# Supplementary Note: Sequence Variants of an 84-Residue Minibinder Against an Ester Cyclase

## Target and site

The target is an ester cyclase from Anaerolineae, and the chain modelled here may be one domain of it.

Target sequence: MSIESNKAVVRRFREALAAGDVDEAFAVFAPDAVIHMGSAPEPLGMEGFKQMGQLLLSAFSGSSSTVEAMIAEGDLVVSRITFRGTHTGDLMGIPPTGKSVAMSEIIIDRVVEGQIVESWRLFDQMAMMQQLGLIPTPDRAG

The site is largely hydrophobic. It combines a helix containing E47, G48, Q51, M52 and L55, a strand residue, M37, and Q125 and M129 from a second helical stretch. Around these lie three loop segments: G38 to G45, L91 to I94, and G133 to P136. Methionines are frequent, and E42 and E47 supply negative charge.

The binder is a helical minibinder.

Starting binder sequence: SEEEEEEDGDLSEEEREERRRLLRALLAQIRFKLMRNALAKAEKHPDAEAERRKVEEKFRDPRAFARYIREHLSDEEIEALLQQ

The predicted pose of the binder on its target:
């Protein structure tokens, strides 16, 4: 399929998620999609990915994502995302801080027959903790 | 900020609060990674749905989780998780 068609699949995921249509967003993934998160030794399946995503979304209110860049080659789409939200819910045992975050994420999606079948995701967890006031911020941009 | 000329064994209220924040951040990080890894293992189980529910219940309570870490993970295992 064309690189523009593959980009459209990834944009549909982002748009559905931004509209709060979580079921529609995940429907863009193949049911047997494989999700690699950071340096984890094993990937997640779709239901595990949904569970982790629900925990994140429940911890933040007013959340949004901005696609800063999107490029494609072959069956791969690479996205650079900024996630924004206000920490108003429990986040893995961290009680609400009321602070806002702007978090970078790099995502590589492999698209086959109009579905995301594999995804590699990396987000800046340290920056999140710093913005929440849990870890000191260095003097300079890290 | 830090009080001047404090002894190592006596922490200011500001220093105690900073320590609490760092410990919460550390525990949250470990909890996230353990849950992620447990969900990956559950996917391979013949009854993946039941295993995912067990993971959710296991990781729901932060106090039970802190006890679990203390009772079941070595320092070496914790360090390995933090490297992921």
């Amino acid at each position: 399929m064309s690189i523009e068609s593959n980009k459209a699949v990834v944009r549909r995921f982002r748009e559905a998620l931004a509209a709060g249509d979580v079921d529609e967003a995940f429907a863009v993934f193949a049911p047997d999609a494989v999700i690699h998160m950071g340096s984890a030794p094993e990937p997640l399946g779709m239901e595990g990915f949904k569970q982790m995503g629900q925990l994140l979304l429940s911890a933040f209110s007013g959340s949004s994502s901005t696609v800063e860049a999107m490029i494609a080659e072959g069956d791969l789409v690479v996205s650079r995302i900024t996630f924004r939200g206000t920490h108003t819910g429990d986040l893995m045992g961290i009680p609400p801080t009321g602070k806002s975050v702007a978090m970078s994420e790099i995502i590589i999606d492999r698209v086959v027959e109009g579905q995301i079948v594999e995804s590699w995701r990396l987000f800046d967890q340290m920056a999140m903790m710093q913005q929440l006031g849990l870890i000191p911020t260095p003097d300079r941009a890290g | 900020s830090e009080e001047e000329e404090e002894e190592d064994g006596d922490l200011s209220e500001e220093e105690r609060e900073e320590r609490r924040r760092l410990l919460r951040a550390l525990l949250a990080q470990i909890r996230f990674k353990l849950m992620r890894n447990a969900l990956a293992k559950a996917e391979k189980h013949p009854d993946a749905e039941a295993e995912r529910r067990k993971v959710e219940e296991k990781f729901r309570d932060p106090r039970a989780f802190a006890r679990y870490i203390r009772e079941h993970l070595s320092d070496e295992e914790i360090e390995a998780l933090l490297q992921q």

Its second helix supplies most of the modelled interface. A25, A28, F32, M35 and L39 of the binder lie against hydrophobic parts of the target, R21 and R31 hydrogen-bond to target backbone, and K44 forms a salt bridge with the target's E42. Helices 3 and 4 add a few contacts, as does the C-terminal residue, Q84.

Both the structures and the effects on binding described here come from a structure prediction model; none was measured in a laboratory. Each variant is built on the best design so far, called the baseline, and compared with it.

## Q29M/E56M

This variant carries two swaps, Q29->M in helix 2 and E56->M in helix 3. Together they seem to enhance predicted affinity, a plain gain. In the starting design, the binder's Q29 only grazes the target's Q125, and E56 has an equally marginal contact with Q51. As methionines, residue 29 lies against the target's Q125 and M129, and residue 56 reaches L55. A likely reason is that flexible, hydrophobic side chains suit this greasy surface better than polar or charged ones. The two swaps are not separated, so neither can claim the gain. Both carry forward into the new baseline.

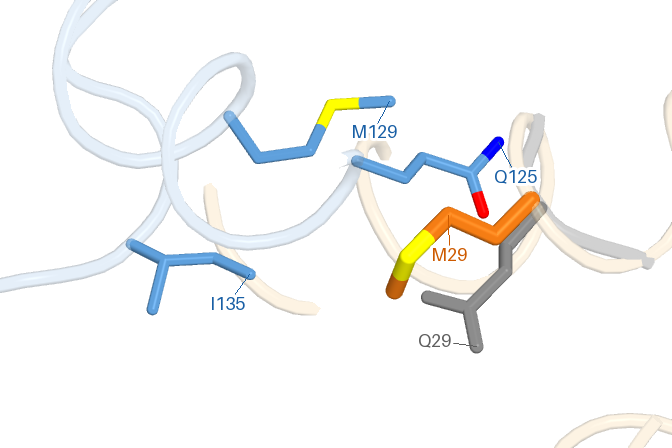
Close-up of Q29->M, with the old side chain in gray, the new one in orange, and the target's Q125, M129 and I135 in blue. Here and below, any dashes link polar atoms that lie close in one sampled model; the text follows the consensus of the predictions, so the two can differ.

## D75P

The single swap here is D75->P, in helix 5. The variant's predicted affinity for the target is maintained. D75 has no steady contact with the target, and neither does the proline that replaces it. A residue this remote would be expected to matter mainly through the binder's own fold, which the prediction suggests is not badly disturbed. The baseline stays as it was, with D75.

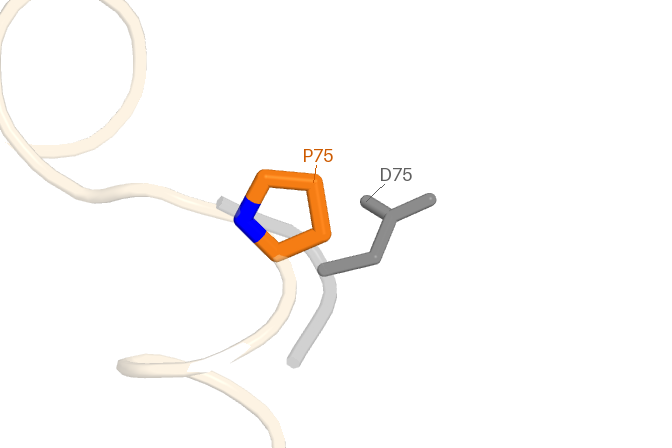
Close-up of D75->P, where no target residue is close enough to be drawn.

## A25V/N37I

Two helix 2 residues change, A25->V and N37->I. Flag on the pair: possible affinity loss, predicted to be large. In the baseline, the binder's A25 sits against the target's M129, L134 and I135, while N37 touches P41. For the variant, the model does not settle on a trustworthy placement, so no new contacts can be read. The extra bulk of valine where alanine fits closely may contribute, but the isoleucine could be equally responsible. The baseline is retained.

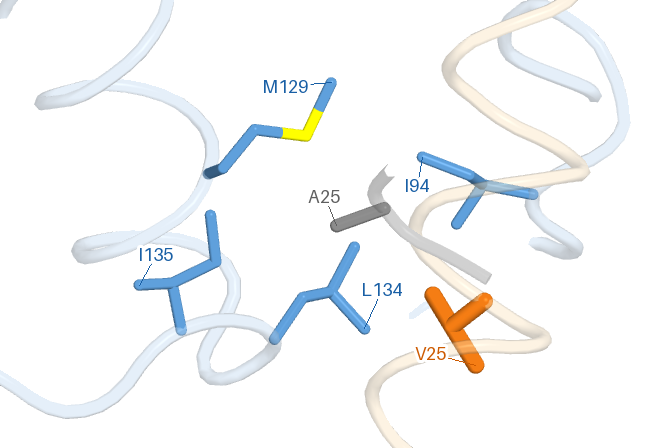
Close-up of A25->V, laid onto the earlier design's pose, with the target's I94, M129, L134 and I135.

## A40H/E43N

The swaps are A40->H and E43->N, both toward the end of helix 2. Scoring of the pair against the target places it far below the running best, as a prediction. In the baseline, the binder's A40 rests on the target's E42. E43 lies along G45, and its side chain hydrogen-bonds to the backbone of G48. The model gives no dependable pose for the variant, so the fate of these contacts is unknown. Histidine is much larger than alanine, which may crowd the loop around E42. The baseline is unchanged.

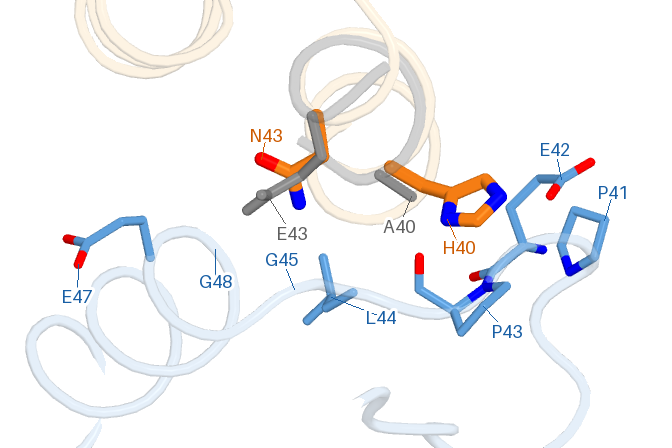
Close-up of A40->H and E43->N, laid onto the earlier design's pose, with the target's P41, E42, P43, L44, G45, E47 and G48.

## L22I/F32I

Here L22->I and F32->I are made together in helix 2. The pair seems to diminish predicted affinity, and by a large margin. L22 of the baseline lies on the target's I135 and shares a backbone hydrogen bond with L134; I22 touches P136 instead. F32 covers the target's M52 and M92, whereas I32 keeps M92, loses M52 and meets Q125. R21 also loses its hydrogen bond to the backbone of G133, although R36 gains contact with M37 and M52. Isoleucine is smaller than phenylalanine and has no ring, so it may fill the space among the methionines less well. The losses at residues 22 and 32 cannot be told apart, and the baseline stands.

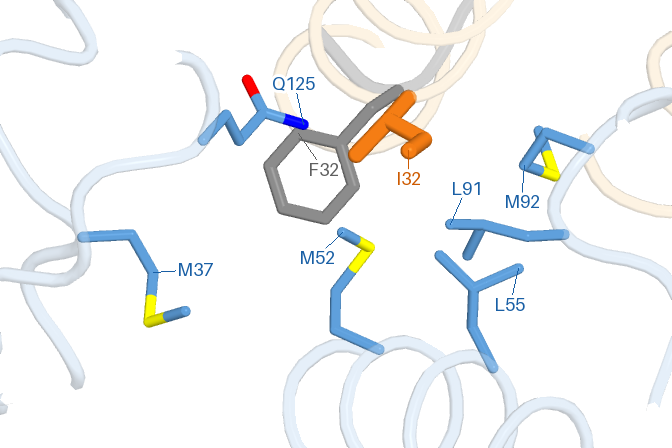
Close-up of F32->I, with the target's M37, M52, L55, L91, M92 and Q125.

## A28I/R36Y

This variant joins A28->I to R36->Y. Its predicted affinity for the target is greatly decreased. The binder's A28 sits against the target's M92 and I94, and R36 lies over A40 and L44. With both residues changed, the predicted complex is too uncertain to show where either new side chain goes. Isoleucine may be too bulky for the place alanine occupies, though the loss of arginine is an equally open explanation. The baseline does not move.

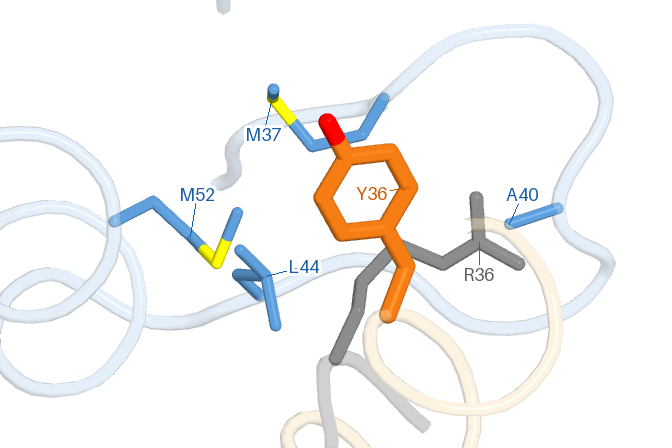
Close-up of R36->Y, with the target's M37, A40, L44 and M52.

## A40Y/Q84N

A40->Y in helix 2 is combined with Q84->N at the C-terminus. Flag on the pair: possible affinity loss, again predicted to be large. A40 touches the target's E42, and Q84 lies on P41 while its backbone hydrogen-bonds with that of S39. The model offers no reliable pose for the variant. Tyrosine is far larger than alanine, which may be hard to fit beside the loop; the contribution of Q84->N is not isolated. The earlier design remains the baseline.

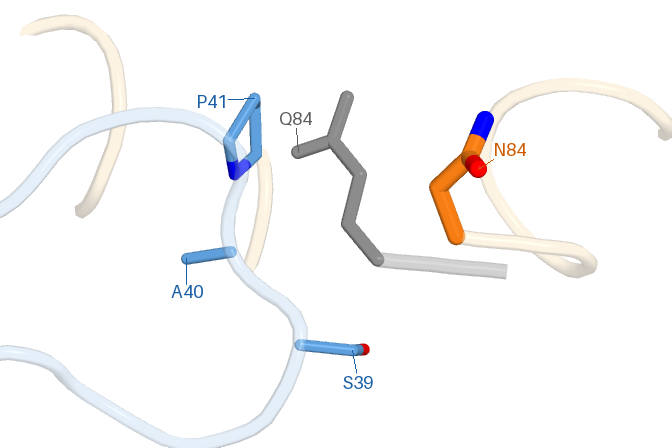
Close-up of Q84->N, with the target's S39, A40 and P41.

## A28E/Q84E

The swaps are A28->E and Q84->E. Predicted scoring of the pair against the target places it far below the running best. Before the change, A28 contacts the target's M92 and I94, and Q84 makes its backbone hydrogen bond with S39 and lies on P41. Afterwards the modelled binding pose is not trustworthy. A charged glutamate facing a methionine and an isoleucine is a poor chemical match, which may explain much of the loss, but both positions changed. Neither swap is kept.

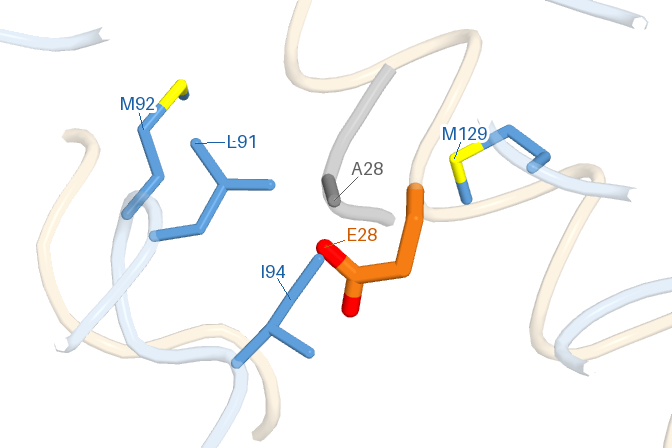
Close-up of A28->E, with the target's L91, M92, I94 and M129.

## F32M

F32->M is tested alone. It seems to diminish predicted affinity, a plain loss. The contacts do not explain this: M32 still lies against the target's M52 and M92, as F32 does, and R36 even gains contact with M37 and M52. Losing the aromatic ring is one possible cause. Because this is a single swap, the predicted loss does belong to position 32. The baseline keeps F32.

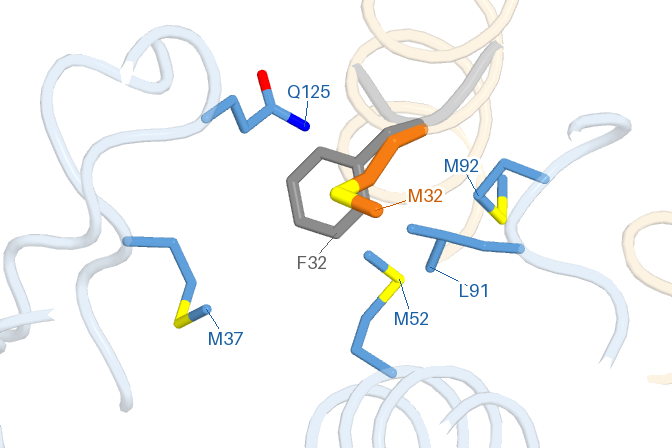
Close-up of F32->M, with the target's M37, M52, L91, M92 and Q125.

## R36L/L39F

R36->L and L39->F sit close together on helix 2. The variant's predicted affinity for the target is greatly decreased. In the baseline, R36 covers the target's A40 and L44, while L39 rests on G48 and M52. No confident arrangement emerges for the pair, so the new contacts are unknown. The larger phenylalanine may fit poorly beside G48, but the arginine is also gone and the two effects are not separated. The baseline is kept.

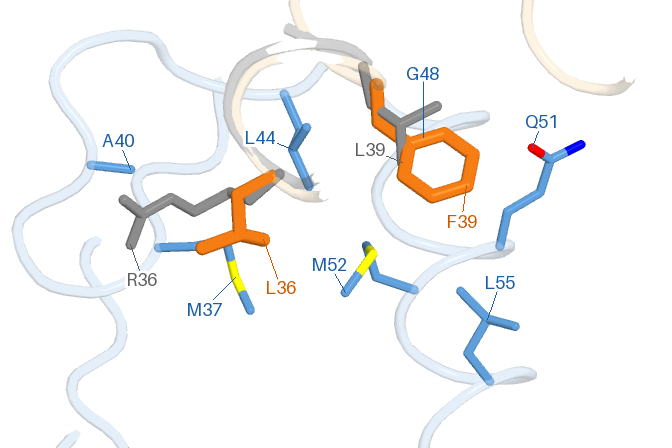
Close-up of R36->L and L39->F, with the target's M37, A40, L44, G48, Q51, M52 and L55.

## R36T/S74D

R36->T is paired with S74->D, which lies in a binder loop. Flag on the pair: possible affinity loss, and a large one by prediction. S74 has no steady target contact in the baseline, whereas R36 lies on the target's A40 and L44. The variant has no pose firm enough to interpret. Suspicion leans toward residue 36, since threonine is much shorter than arginine and uncharged, but the pairing leaves this unproven. The baseline holds.

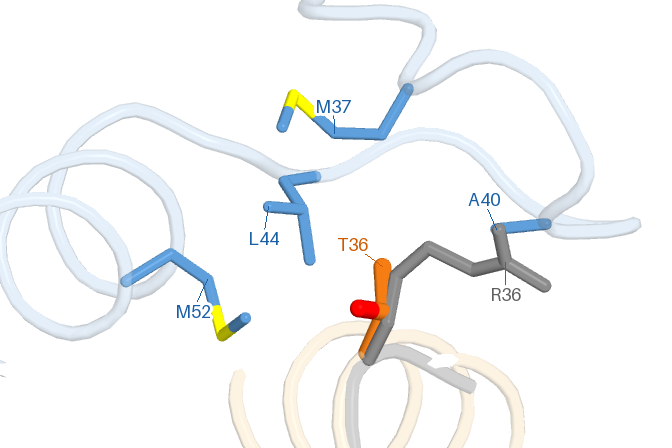
Close-up of R36->T, with the target's M37, A40, L44 and M52.

## M35I

M35->I is a single swap in helix 2. Predicted scoring of this variant against the target places it plainly above the running best. M35 touches the target's M52, L55 and M92, while I35 keeps only L55. Its neighbors make up ground: F32 now reaches M37, and R36 reaches M37 and M52. E18 and R24 lose contacts with P136 and I94. The more compact isoleucine may give F32 and R36 room to sit closer. I35 joins the baseline.

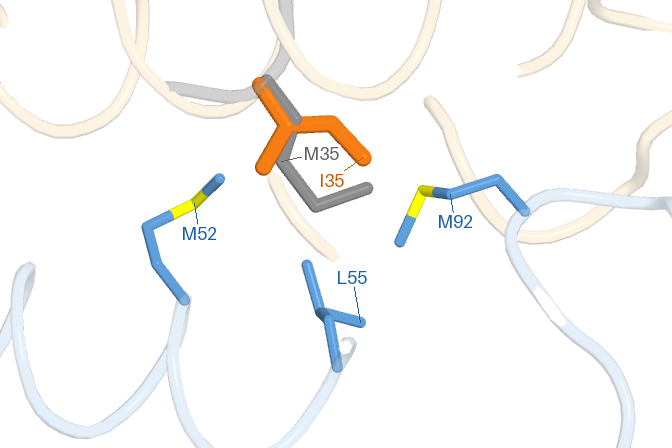
Close-up of M35->I, with the target's M52, L55 and M92.

## K44R/I69V

K44->R in helix 2 is made with I69->V in helix 4. The pair seems to enhance predicted affinity, a plain gain. The salt bridge from residue 44 to the target's E42 is present both before and after, and residue 69 has no steady target contact in either form. The one new contact is between the binder's A40 and the target's L44. Arginine's broader charged group may suit E42 a little better than lysine's, but the contacts show no clear cause and the swaps are not separated. Both enter the baseline.

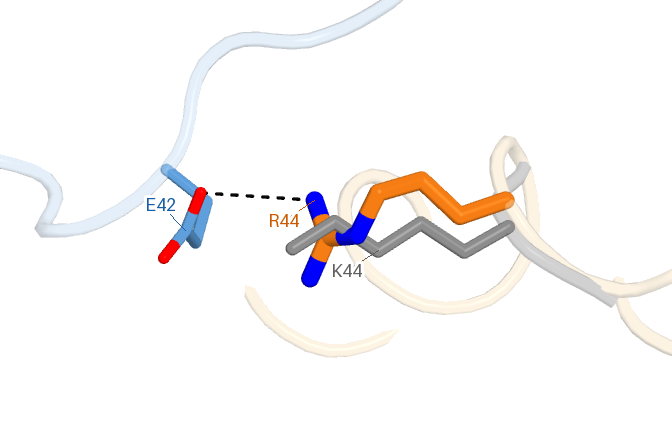
Close-up of K44->R, with the target's E42.

## I35T/R36H

I35->T and R36->H change adjacent residues. The variant's predicted affinity for the target is greatly decreased. I35 lies on the target's L55; T35 shifts to M52. R36 hydrogen-bonds through its side chain to the backbone of M37 and covers M37, A40 and M52. H36 keeps M37 and M52 and adds L44, but loses A40 and the hydrogen bond. E43 gains a hydrogen bond to the backbone of G48, while F32 loses M37 and N37 loses P41. The lost hydrogen bond is a plausible factor, although T35 may also contribute. The baseline is unaltered.

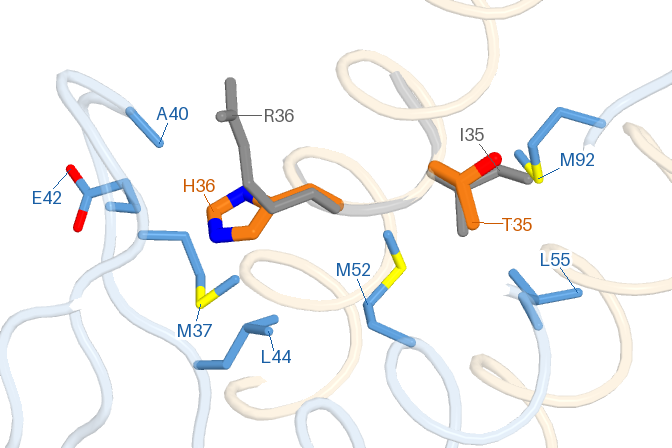
Close-up of I35->T and R36->H, with the target's M37, A40, E42, L44, M52, L55 and M92.

## E18F/A25W

The swaps are E18->F and A25->W, both in helix 2. Flag on the pair: possible affinity loss, plain in the prediction. E18 has only a glancing contact with the target's P136, which F18 firms up. A25 contacts M129, L134 and I135; W25 keeps the first and last but not L134. Nearby, L22 loses I135 and M29 loses M129. Tryptophan's bulk may push these neighbors away, outweighing what F18 adds, though neither swap is tested alone. The baseline retains E18 and A25.

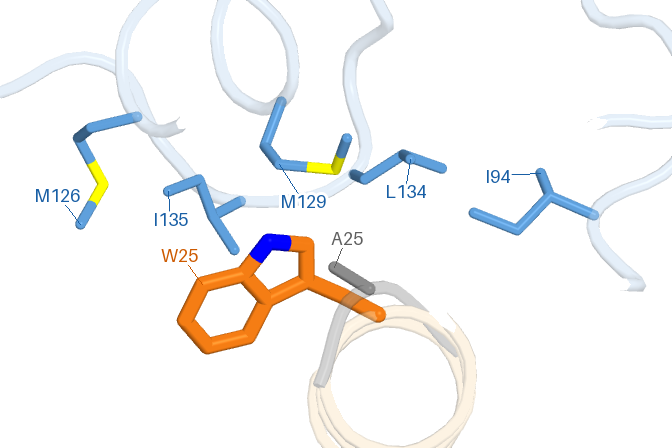
Close-up of A25->W, with the target's I94, M126, M129, L134 and I135.

## F32N/A40M

F32->N and A40->M are made together. Predicted scoring of the pair against the target places it far below the running best. F32 now lies among the target's M37, M52 and M92, and A40 touches E42 and L44. The model cannot place the variant with confidence. Asparagine is small and polar, a poor replacement for an aromatic ring among three methionines, but A40->M may share the blame. The baseline persists.

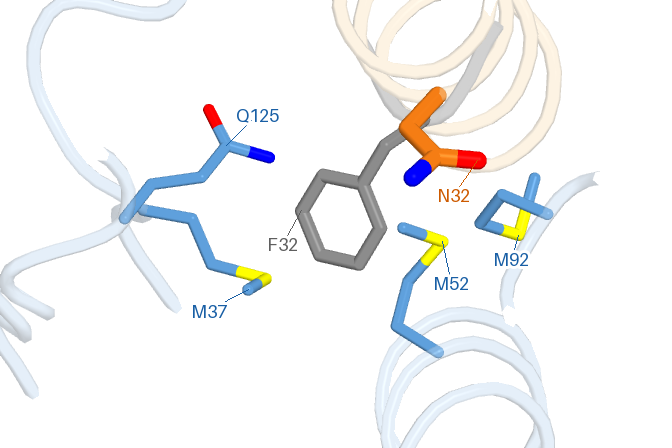
Close-up of F32->N, laid onto the earlier design's pose, with the target's M37, M52, M92 and Q125.

## R21H/R36F

This variant replaces two arginines, R21->H and R36->F. Together they seem to diminish predicted affinity, a plain loss. H21 still touches the target's L134 but no longer hydrogen-bonds to the backbone of G133. F36 lies on M37, A40 and L44, losing M52 and the hydrogen bond to the backbone of M37. Losing two side-chain hydrogen bonds is a reasonable explanation, with the share of each unresolved. The baseline is not replaced.

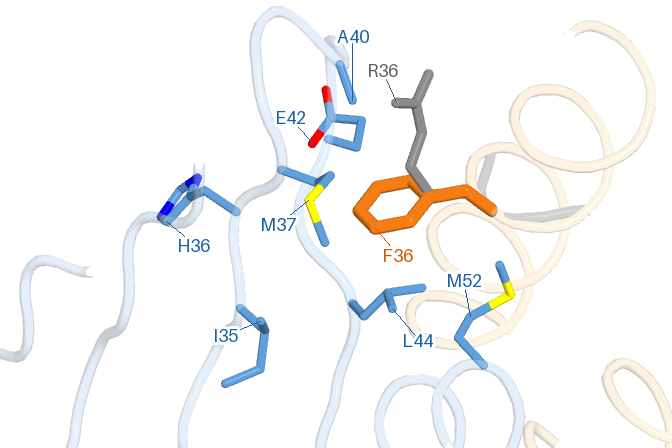
Close-up of R36->F, with the target's I35, H36, M37, A40, E42, L44 and M52.

## The final design

The best design overall is the baseline reached with K44R/I69V. It differs from the start by Q29->M, M35->I, K44->R, E56->M and I69->V, and its predicted affinity is far higher than the starting design's. The model is confident in its interface.

Final binder sequence: SEEEEEEDGDLSEEEREERRRLLRALLAMIRFKLIRNALAKAERHPDAEAERRKVMEKFRDPRAFARYVREHLSDEEIEALLQQ

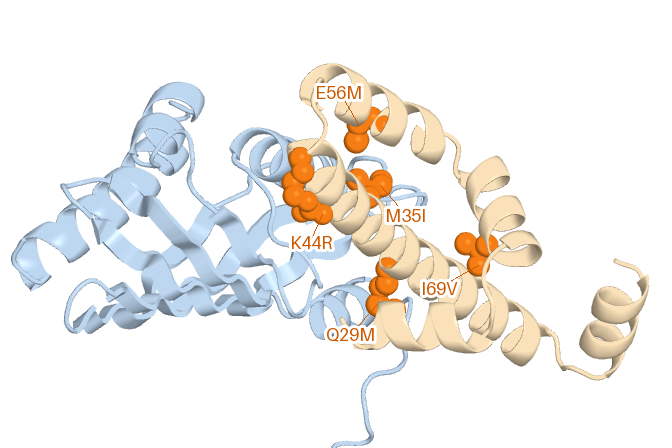
The whole final complex, with the target in pale blue, the binder in pale orange, and the side chains that differ from the start as orange spheres.

## What this target wants from a binder

The predictions favor one well-fitted helix, helix 2, carrying most of the interface. Its center wants an aromatic side chain: F32 sits among the target's M37, M52 and M92, and even methionine alone is predicted to be worse. Next to it, isoleucine at 35 is favored over methionine, also on the evidence of a single swap.

Positions 25, 28 and 40 favor alanine. Every larger residue tried there scores worse, although always alongside another swap. Arginine is favored at 36, where tyrosine, leucine, threonine, histidine and phenylalanine all appear in weaker variants, again never alone. R21 probably helps in a similar way, by hydrogen-bonding to target backbone.

A positive charge at 44 suits the target's E42, with arginine possibly better than lysine. Methionines at 29 and 56 suit the surface around M129 and L55, though they were tested only as a pair. L22, N37, L39, E43 and Q84 are best left alone until single swaps clarify their roles.

What to avoid, on these predictions, is bulk at the alanine positions, charge facing M92 and I94, and the loss of side chains that hydrogen-bond to the target's backbone. Positions without target contact, such as 75, look more tolerant, but changes there offer little expected gain.